# Side-chain substitutions in a minibinder against ribosomal protein bL9

The target is bL9, a protein of the large ribosomal subunit, from an unclassified Spiroplasma.

Target sequence: MKVILLTDIKNVGKKNEIKEVSNGYARNQLIPKGLVIQANDFNIEKRKRNQIEEDKKNDIETQKANEIKNKIESLNIKLYLRMNNKLVQGSVNGAAVIHEMQKHNITLTKKSFVENINLRSLGEHTIICKLSHGVKANLKITIEGK

The site centres on a helix bearing A95, A96, H99 and K103, flanked by the loops containing S91 and T109 and by a strand that includes Y80, L81 and R82. The binder is a helical protein of 88 residues that meets this surface mainly through its first helix.

Starting design: SDEDVENAAMQVAGYLLAVERGEEEEFEKSAEKAKKELKEKFKENPEEALKFLKKLEKTSLKELKENGVPAELLKEYYDVLFEWLKKQ

Here is the predicted structure of the unmutated complex.
Amino acid sequence: MKVILLTDIKNVGKKNEIKEVSNGYARNQLIPKGLVIQANDFNIEKRKRNQIEEDKKNDIETQKANEIKNKIESLNIKLYLRMNNKLVQGSVNGAAVIHEMQKHNITLTKKSFVENINLRSLGEHTIICKLSHGVKANLKITIEGK
Amino acid sequence: SDEDVENAAMQVAGYLLAVERGEEEEFEKSAEKAKKELKEKFKENPEEALKFLKKLEKTSLKELKENGVPAELLKEYYDVLFEWLKKQ
């Protein structure tokens, strides 16, 4: 019986490969466990169509992520730290950055940051934002005293 | 979900940090945003709306030290929301 592998199976093959297996092995072990489906014309065509639709969806989402990246990289966000006798007070953290980016209609979360955000010095900083589909953006932040 | 509550708590912290930096209007903006979401949850299930707000407050308190929001401001914020929810 020809089967389409739904996952990697040791000593059989890789996910999405079509392999010949014994009818007993397919019917009694592989199919009941949801590890394969029969490789008939209907199932082959259905998987091809589903893969094409998933690829189209991923391309669209990647394009959207790149548009957000371009928007982020066009910004220079200005934030302030309080000064006391020339000493910088406090820090700019992830919550402050998330809030400021919302003003530009860009939604970030704690998971958007590669590292913990704790900026304590005046001047220019760049942080890395992780977007969807592996897209990364460099966000420029200028910290001024007030 | 737990992730949704964590994201909401982080957003509240951002609003209240802006209040501490002098953007006083951000307190009411955050409160109105939270009330809008709570109102929708209250329509579906009043007990779920209360459960969400309690979890949101607990999550915000856990992150208080990390985000630097003054405890008095955080308390005032959630007192406003709980009082509002009781009137629904």
């Amino acid at each position: 019986m020809k089967v389409i592998l739904l996952t990697d199976i040791k000593n059989v093959g890789k996910k999405n490969e079509i392999k010949e297996v014994s009818n007993g092995y397919a019917r009694n072990q592989l199919i009941p466990k949801g590890l394969v489906i029969q490789a008939n014309d209907f199932n082959i065509e259905k998987r091809k169509r589903n893969q094409i639709e998933e690829d189209k969806k991923n391309d669209i989402e990647t394009q959207k992520a790149n548009e957000i990246k371009n928007k982020i990289e066009s910004l220079n966000i200005k934030l302030y730290l309080r000064m006391n006798n020339k000493l910088v007070q406090g820090s700019v953290n992830g919550a402050a950055v998330i809030h400021e980016m919302q003003k530009h209609n860009i939604t970030l979360t704690k998971k958007s940051f590669v590292e913990n955000i704790n900026l304590r010095s005046l001047g220019e900083h760049t942080i890395i934002c992780k977007l969807s589909h592996g897209v990364k953006a460099n966000l420029k932040i200028t910290i001024e005293g007030k | 979900s737990d992730e949704d509550v964590e994201n909401a708590a982080m957003q509240v912290a951002g609003y209240l940090l802006a209040v501490e930096r002098g953007e006083e209007e951000e307190f009411e903006k955050s409160a109105e945003k939270a009330k809008k979401e709570l109102k929708e949850k209250f329509k579906e299930n009043p007990e779920e709306a209360l459960k969400f707000l309690k979890k949101l407050e607990k999550t915000s308190l856990k992150e208080l030290k990390e985000n630097g929001v003054p405890a008095e401001l955080l308390k005032e914020y959630y007192d406003v929301l709980f009082e509002w929810l009781k009137k629904q």

Every complex described here is a computed model, and the binding outcomes are predictions drawn from those models, not measurements. Each trial is compared with the working design, the best one so far. Substitutions always refer to the binder.

## Trial 1: Q11K and E66V

Binder Q11, in the first helix, grazes target Q102, while E66, in the third, brushes target N93 and K110. The pair is predicted to diminish binding sharply and is dropped. The variant has no reliable placement on the target. A new positive charge near a lysine-rich surface could be responsible, but the two effects cannot be separated.

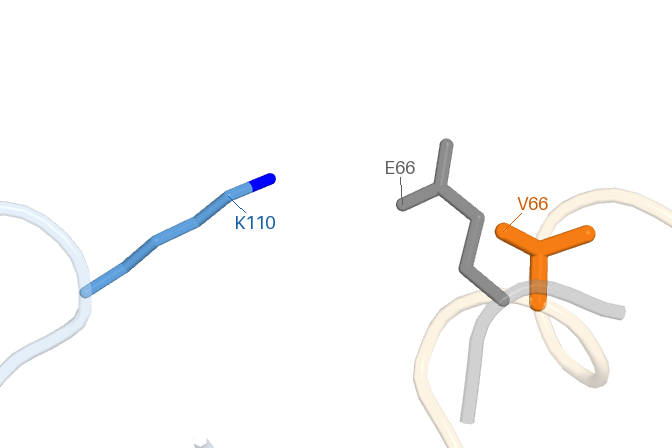
E66V laid onto the earlier design's pose near target K110, with the old side chain gray, the new one orange and target residues blue. Here and below, any dashes link polar atoms that lie close in one sampled model; the discussion ignores those that don't recur across predictions.

## Trial 2: Y15T and T59A

Y15, in the binder's first helix, rests against target H99; T59, in the third, has no lasting contact with the target. The prediction is essentially unchanged, and neither substitution is kept. The smaller T15 only skims H99, which now packs against binder A18 but loses its hydrogen bond to binder E26. Binder E23 also ends up near the like-charged target E100. Gains and losses may simply cancel.

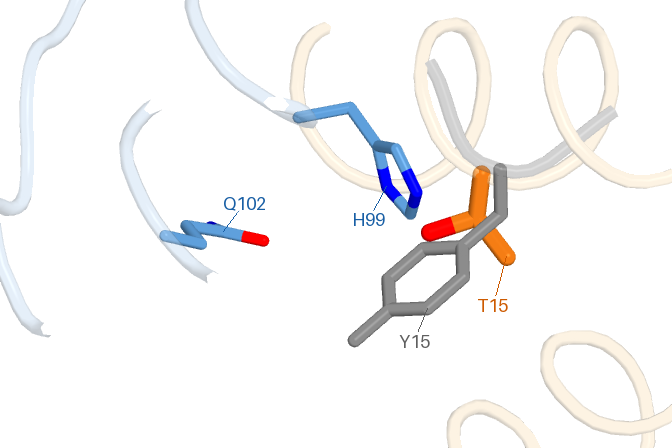
Y15T with target H99 and Q102.

## Trial 3: L17N and E66K

Binder L17, in the first helix, makes glancing contact with target N93, A95 and A96, and E66 lies lightly against N93 and K110. This variant comes out ahead in the prediction, and both substitutions enter the working design.

N17 hydrogen-bonds to the backbone of target S91 and packs against A96, while binder R21 settles onto target L81. Several contacts go, including the salt bridge from binder E3 to target K111 and the packing of N7 against target T109. An amide can satisfy exposed backbone as leucine cannot, so N17 is the more plausible source of the gain, especially as K66 sits near the like-charged K110. Neither is tested alone, however.

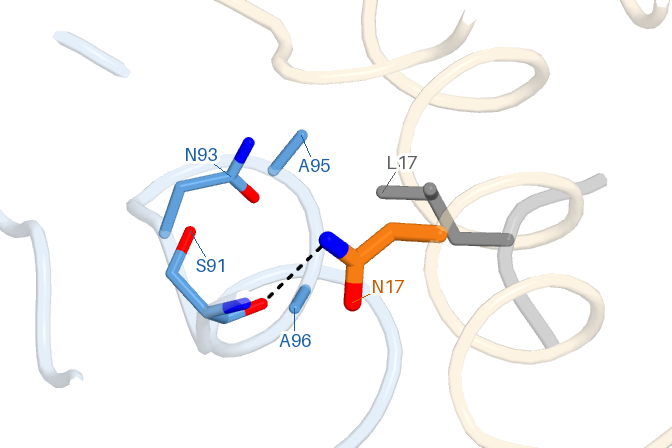
L17N with target S91, N93, A95 and A96.

## Trial 4: E20M

E20, late in the binder's first helix, shares a backbone hydrogen bond with target R82. The variant is expected to be a weaker binder and is set aside. Methionine only brushes R82, and the bond is gone. Losing an acidic group near an arginine may add to the cost.

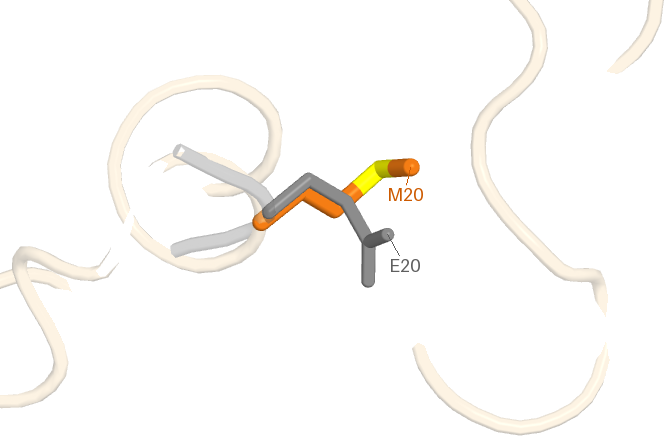
E20M, with no target residue close enough to be drawn.

## Trial 5: M10Q and Q11K

Binder M10 packs against target A95, I98 and K110, and its neighbour Q11 just reaches Q102. The modelled interface deteriorates badly, with no dependable pose, so the working design stands. A polar amide probably suits the nonpolar patch at A95 and I98 poorly, but Q11K also features in trial 1 and could explain both results.

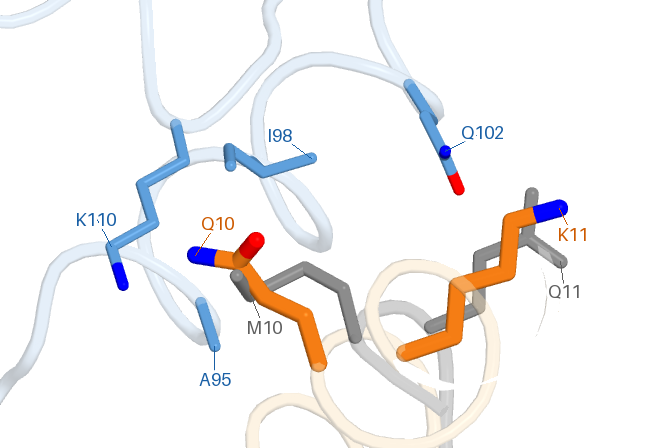
M10Q and Q11K with target A95, I98, Q102 and K110.

## Trial 6: R21L

Binder R21, at the end of the first helix, lies against target L81. Leucine here is predicted to diminish binding and is not retained. L21 makes a backbone hydrogen bond with target K146, and binder E3 and N7 recover their contacts with K111 and T109, but N17 loses both S91 and A96. The binder seems to slip back toward its starting arrangement, suggesting that the long arginine helps seat this end of the helix.

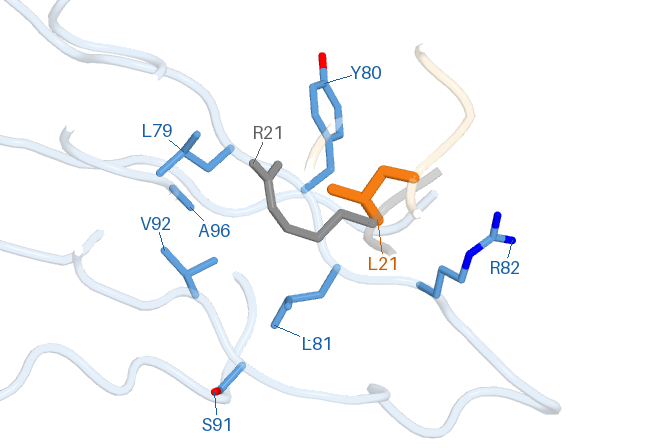
R21L with target L79, Y80, L81, R82, S91, V92 and A96.

## Trial 7: E23Y

E23, in the loop after the binder's first helix, forms a salt bridge with target K103 while sitting close to the acidic E100. The tyrosine variant falls far behind in the prediction and is discarded. No trustworthy pose emerges. The salt bridge may be worth more than relief from E100, or the ring may be too bulky here.

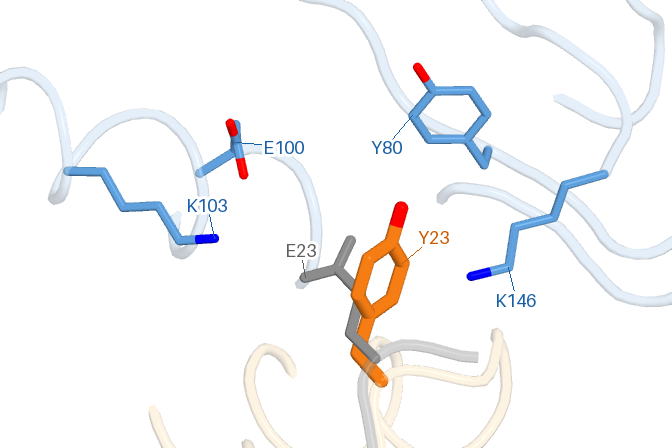
E23Y with target Y80, E100, K103 and K146.

## Trial 8: Q11S and R21D

Binder Q11 has its light contact with target Q102, and R21 packs against L81. A much weaker binder is expected, with no convincing docked arrangement, and the pair is dropped. Aspartate lacks arginine's reach and reverses its charge, so a penalty would fit trial 6. Yet every variant that alters Q11 also loses its pose, leaving the blame uncertain.

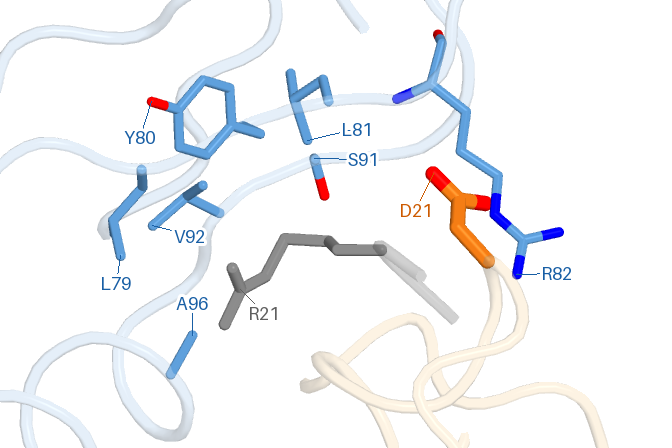
R21D laid onto the earlier design's pose, with target L79, Y80, L81, R82, S91, V92 and A96.

## Trial 9: E26L

E26, in the binder's second helix, hydrogen-bonds to target H99. The substitution is predicted to diminish binding severely and is left out. The model no longer places the binder with any certainty. Leucine offers neither a hydrogen-bonding group for H99 nor a charge to complement nearby K103, which probably explains the loss.

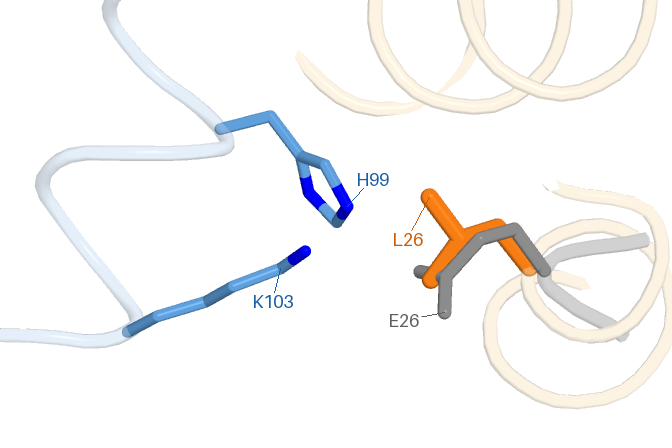
E26L laid onto the earlier design's pose, with target H99 and K103.

## Trial 10: G14I

Binder G14, midway along the first helix, faces target A95, A96 and H99 and touches them only lightly. With isoleucine, the modelled interface deteriorates drastically, so glycine stays. There is no credible pose. The sparse contact probably reflects two helices approaching closely, with no room for a branched side chain between them.

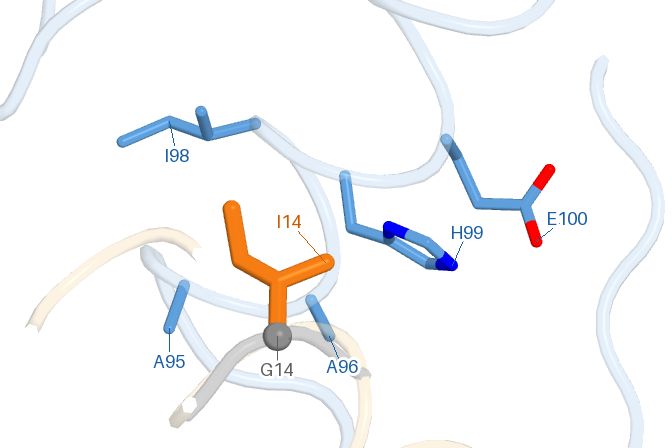
G14I laid onto the earlier design's pose, with target A95, A96, I98, H99 and E100.

## Trial 11: G14L and E26D

Binder G14 again faces the target helix, and E26 holds its hydrogen bond to H99. The pair comes out far behind in the prediction and is not carried forward. Again the binder finds no reliable position. Leucine may crowd the helix as isoleucine appears to, and aspartate may be too short to reach H99; either could suffice.

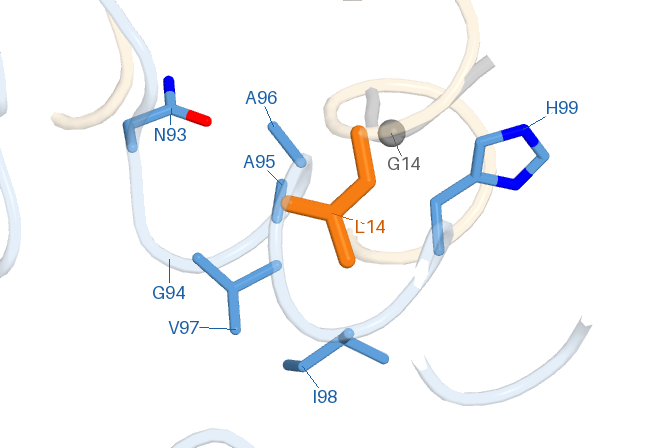
G14L laid onto the earlier design's pose, with target N93, G94, A95, A96, V97, I98 and H99.

## Trial 12: Y15T

Binder Y15 still packs against target H99. This time the substitution is made alone, and it is predicted to boost binding, so it joins the working design.

T15 itself only grazes H99, and the gains appear elsewhere. Binder R21 adds a hydrogen bond to the backbone of target Y80 and packs against V92, while E26 forms a salt bridge with K103. Removing the ring may let the binder settle more closely. Trial 2 includes T59A and lacks N17 and K66, so either difference could account for its neutral result.

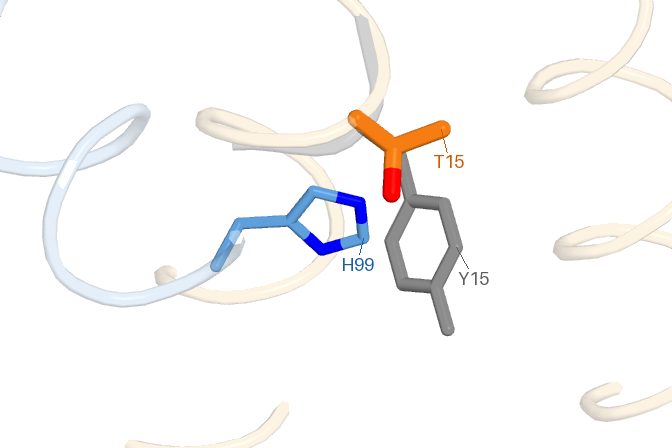
Y15T with target H99.

## Trial 13: N7Q

N7, early in the binder's first helix, now makes only slight contact with target T109. The modelled interface improves, and glutamine is adopted. Q7 hydrogen-bonds to the backbone of target L108 and packs against T109, although binder M10 loses its contact with K110. One extra methylene probably gives the amide the reach it needs to engage this loop.

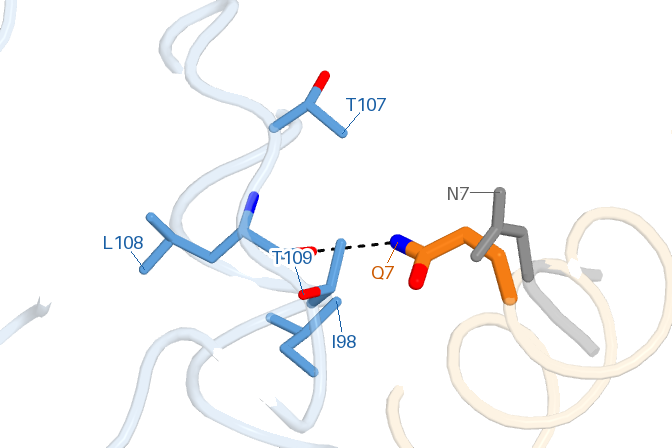
N7Q with target I98, T107, L108 and T109.

## Trial 14: T59A and E72K

Neither T59, in the binder's third helix, nor E72, in the fourth, has a persistent contact with the target. The variant is expected to bind more weakly, and both substitutions are dropped. The new side chains also stay clear of the target, so the contacts do not explain the result.

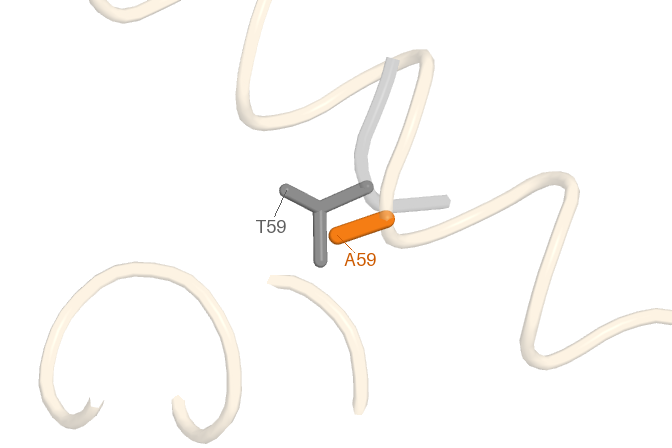
T59A, with no target residue close enough to be drawn.

## Trial 15: L73E

Binder L73 sits in the fourth helix and makes no sustained contact with the target. Predicted binding stays about level, and the working design keeps its leucine. The glutamate finds no partner on the target either, consistent with a position outside the interface.

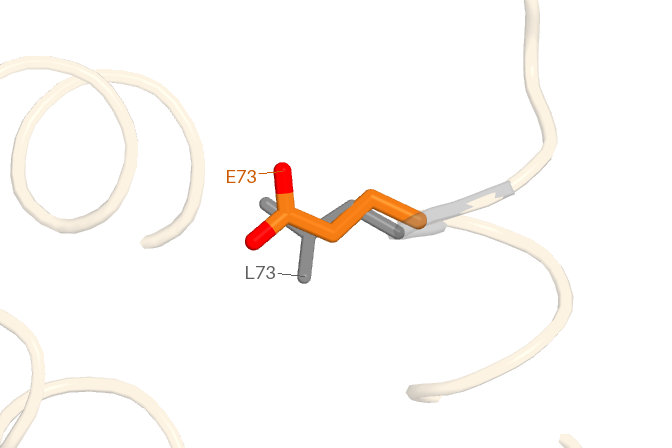
L73E, with no target residue close enough to be drawn.

## Trial 16: E26Q

Binder E26 now has both a hydrogen bond to target H99 and a salt bridge to K103. Glutamine is expected to give a far weaker binder and is rejected. Q26 keeps the hydrogen bond but cannot form the salt bridge. With the shape almost unchanged, the negative charge is the likely requirement. That also fits leucine's result, while the aspartate variant is confounded by G14L.

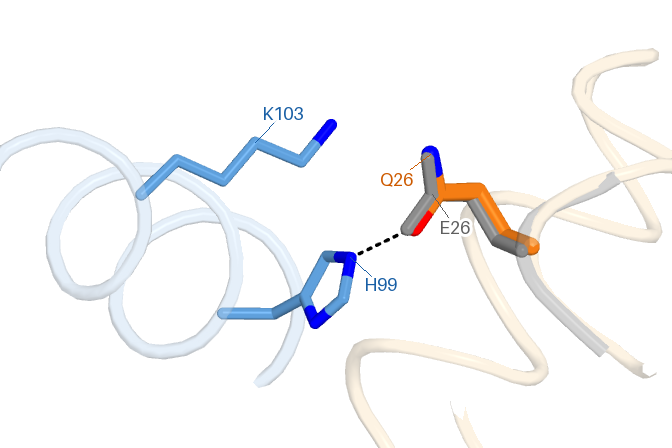
E26Q with target H99 and K103.

## The final design

The best design overall carries N7Q, Y15T, L17N and E66K. It comes out far ahead of the start in the prediction, with a confidently modelled interface in which T15 now hydrogen-bonds to target H99.

Final design: SDEDVEQAAMQVAGTLNAVERGEEEEFEKSAEKAKKELKEKFKENPEEALKFLKKLEKTSLKELKKNGVPAELLKEYYDVLFEWLKKQ

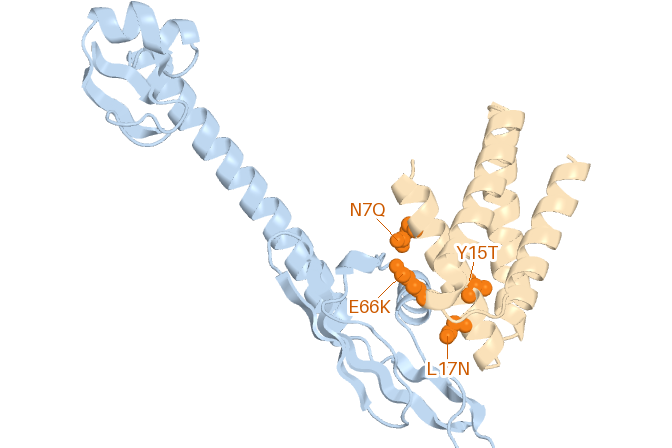
The whole final complex, with the target pale blue, the binder pale orange and side chains that differ from the start as orange spheres.

## What this target wants from a binder

The predictions favor a first helix lying close against the target helix, with glycine at binder position 14 and threonine in place of the large ring at 15. Methionine at 10 supplies nonpolar packing against target A95, though its role is not isolated.

Around that centre, the models favor polar side chains that reach target backbone: glutamine at 7 for L108, arginine at 21 for Y80 and probably asparagine at 17 for S91. Binder E20 and N67 add backbone hydrogen bonds with target R82 and N93. Glutamates at 23 and 26 pair with target K103, and E26 also engages H99.

The changes to avoid, on these predictions, are adding bulk at 14, removing the charge at 23 or 26, and replacing E20 or R21 with the hydrophobic residues tried. Q11 is safest left alone, although it is only ever changed alongside another residue.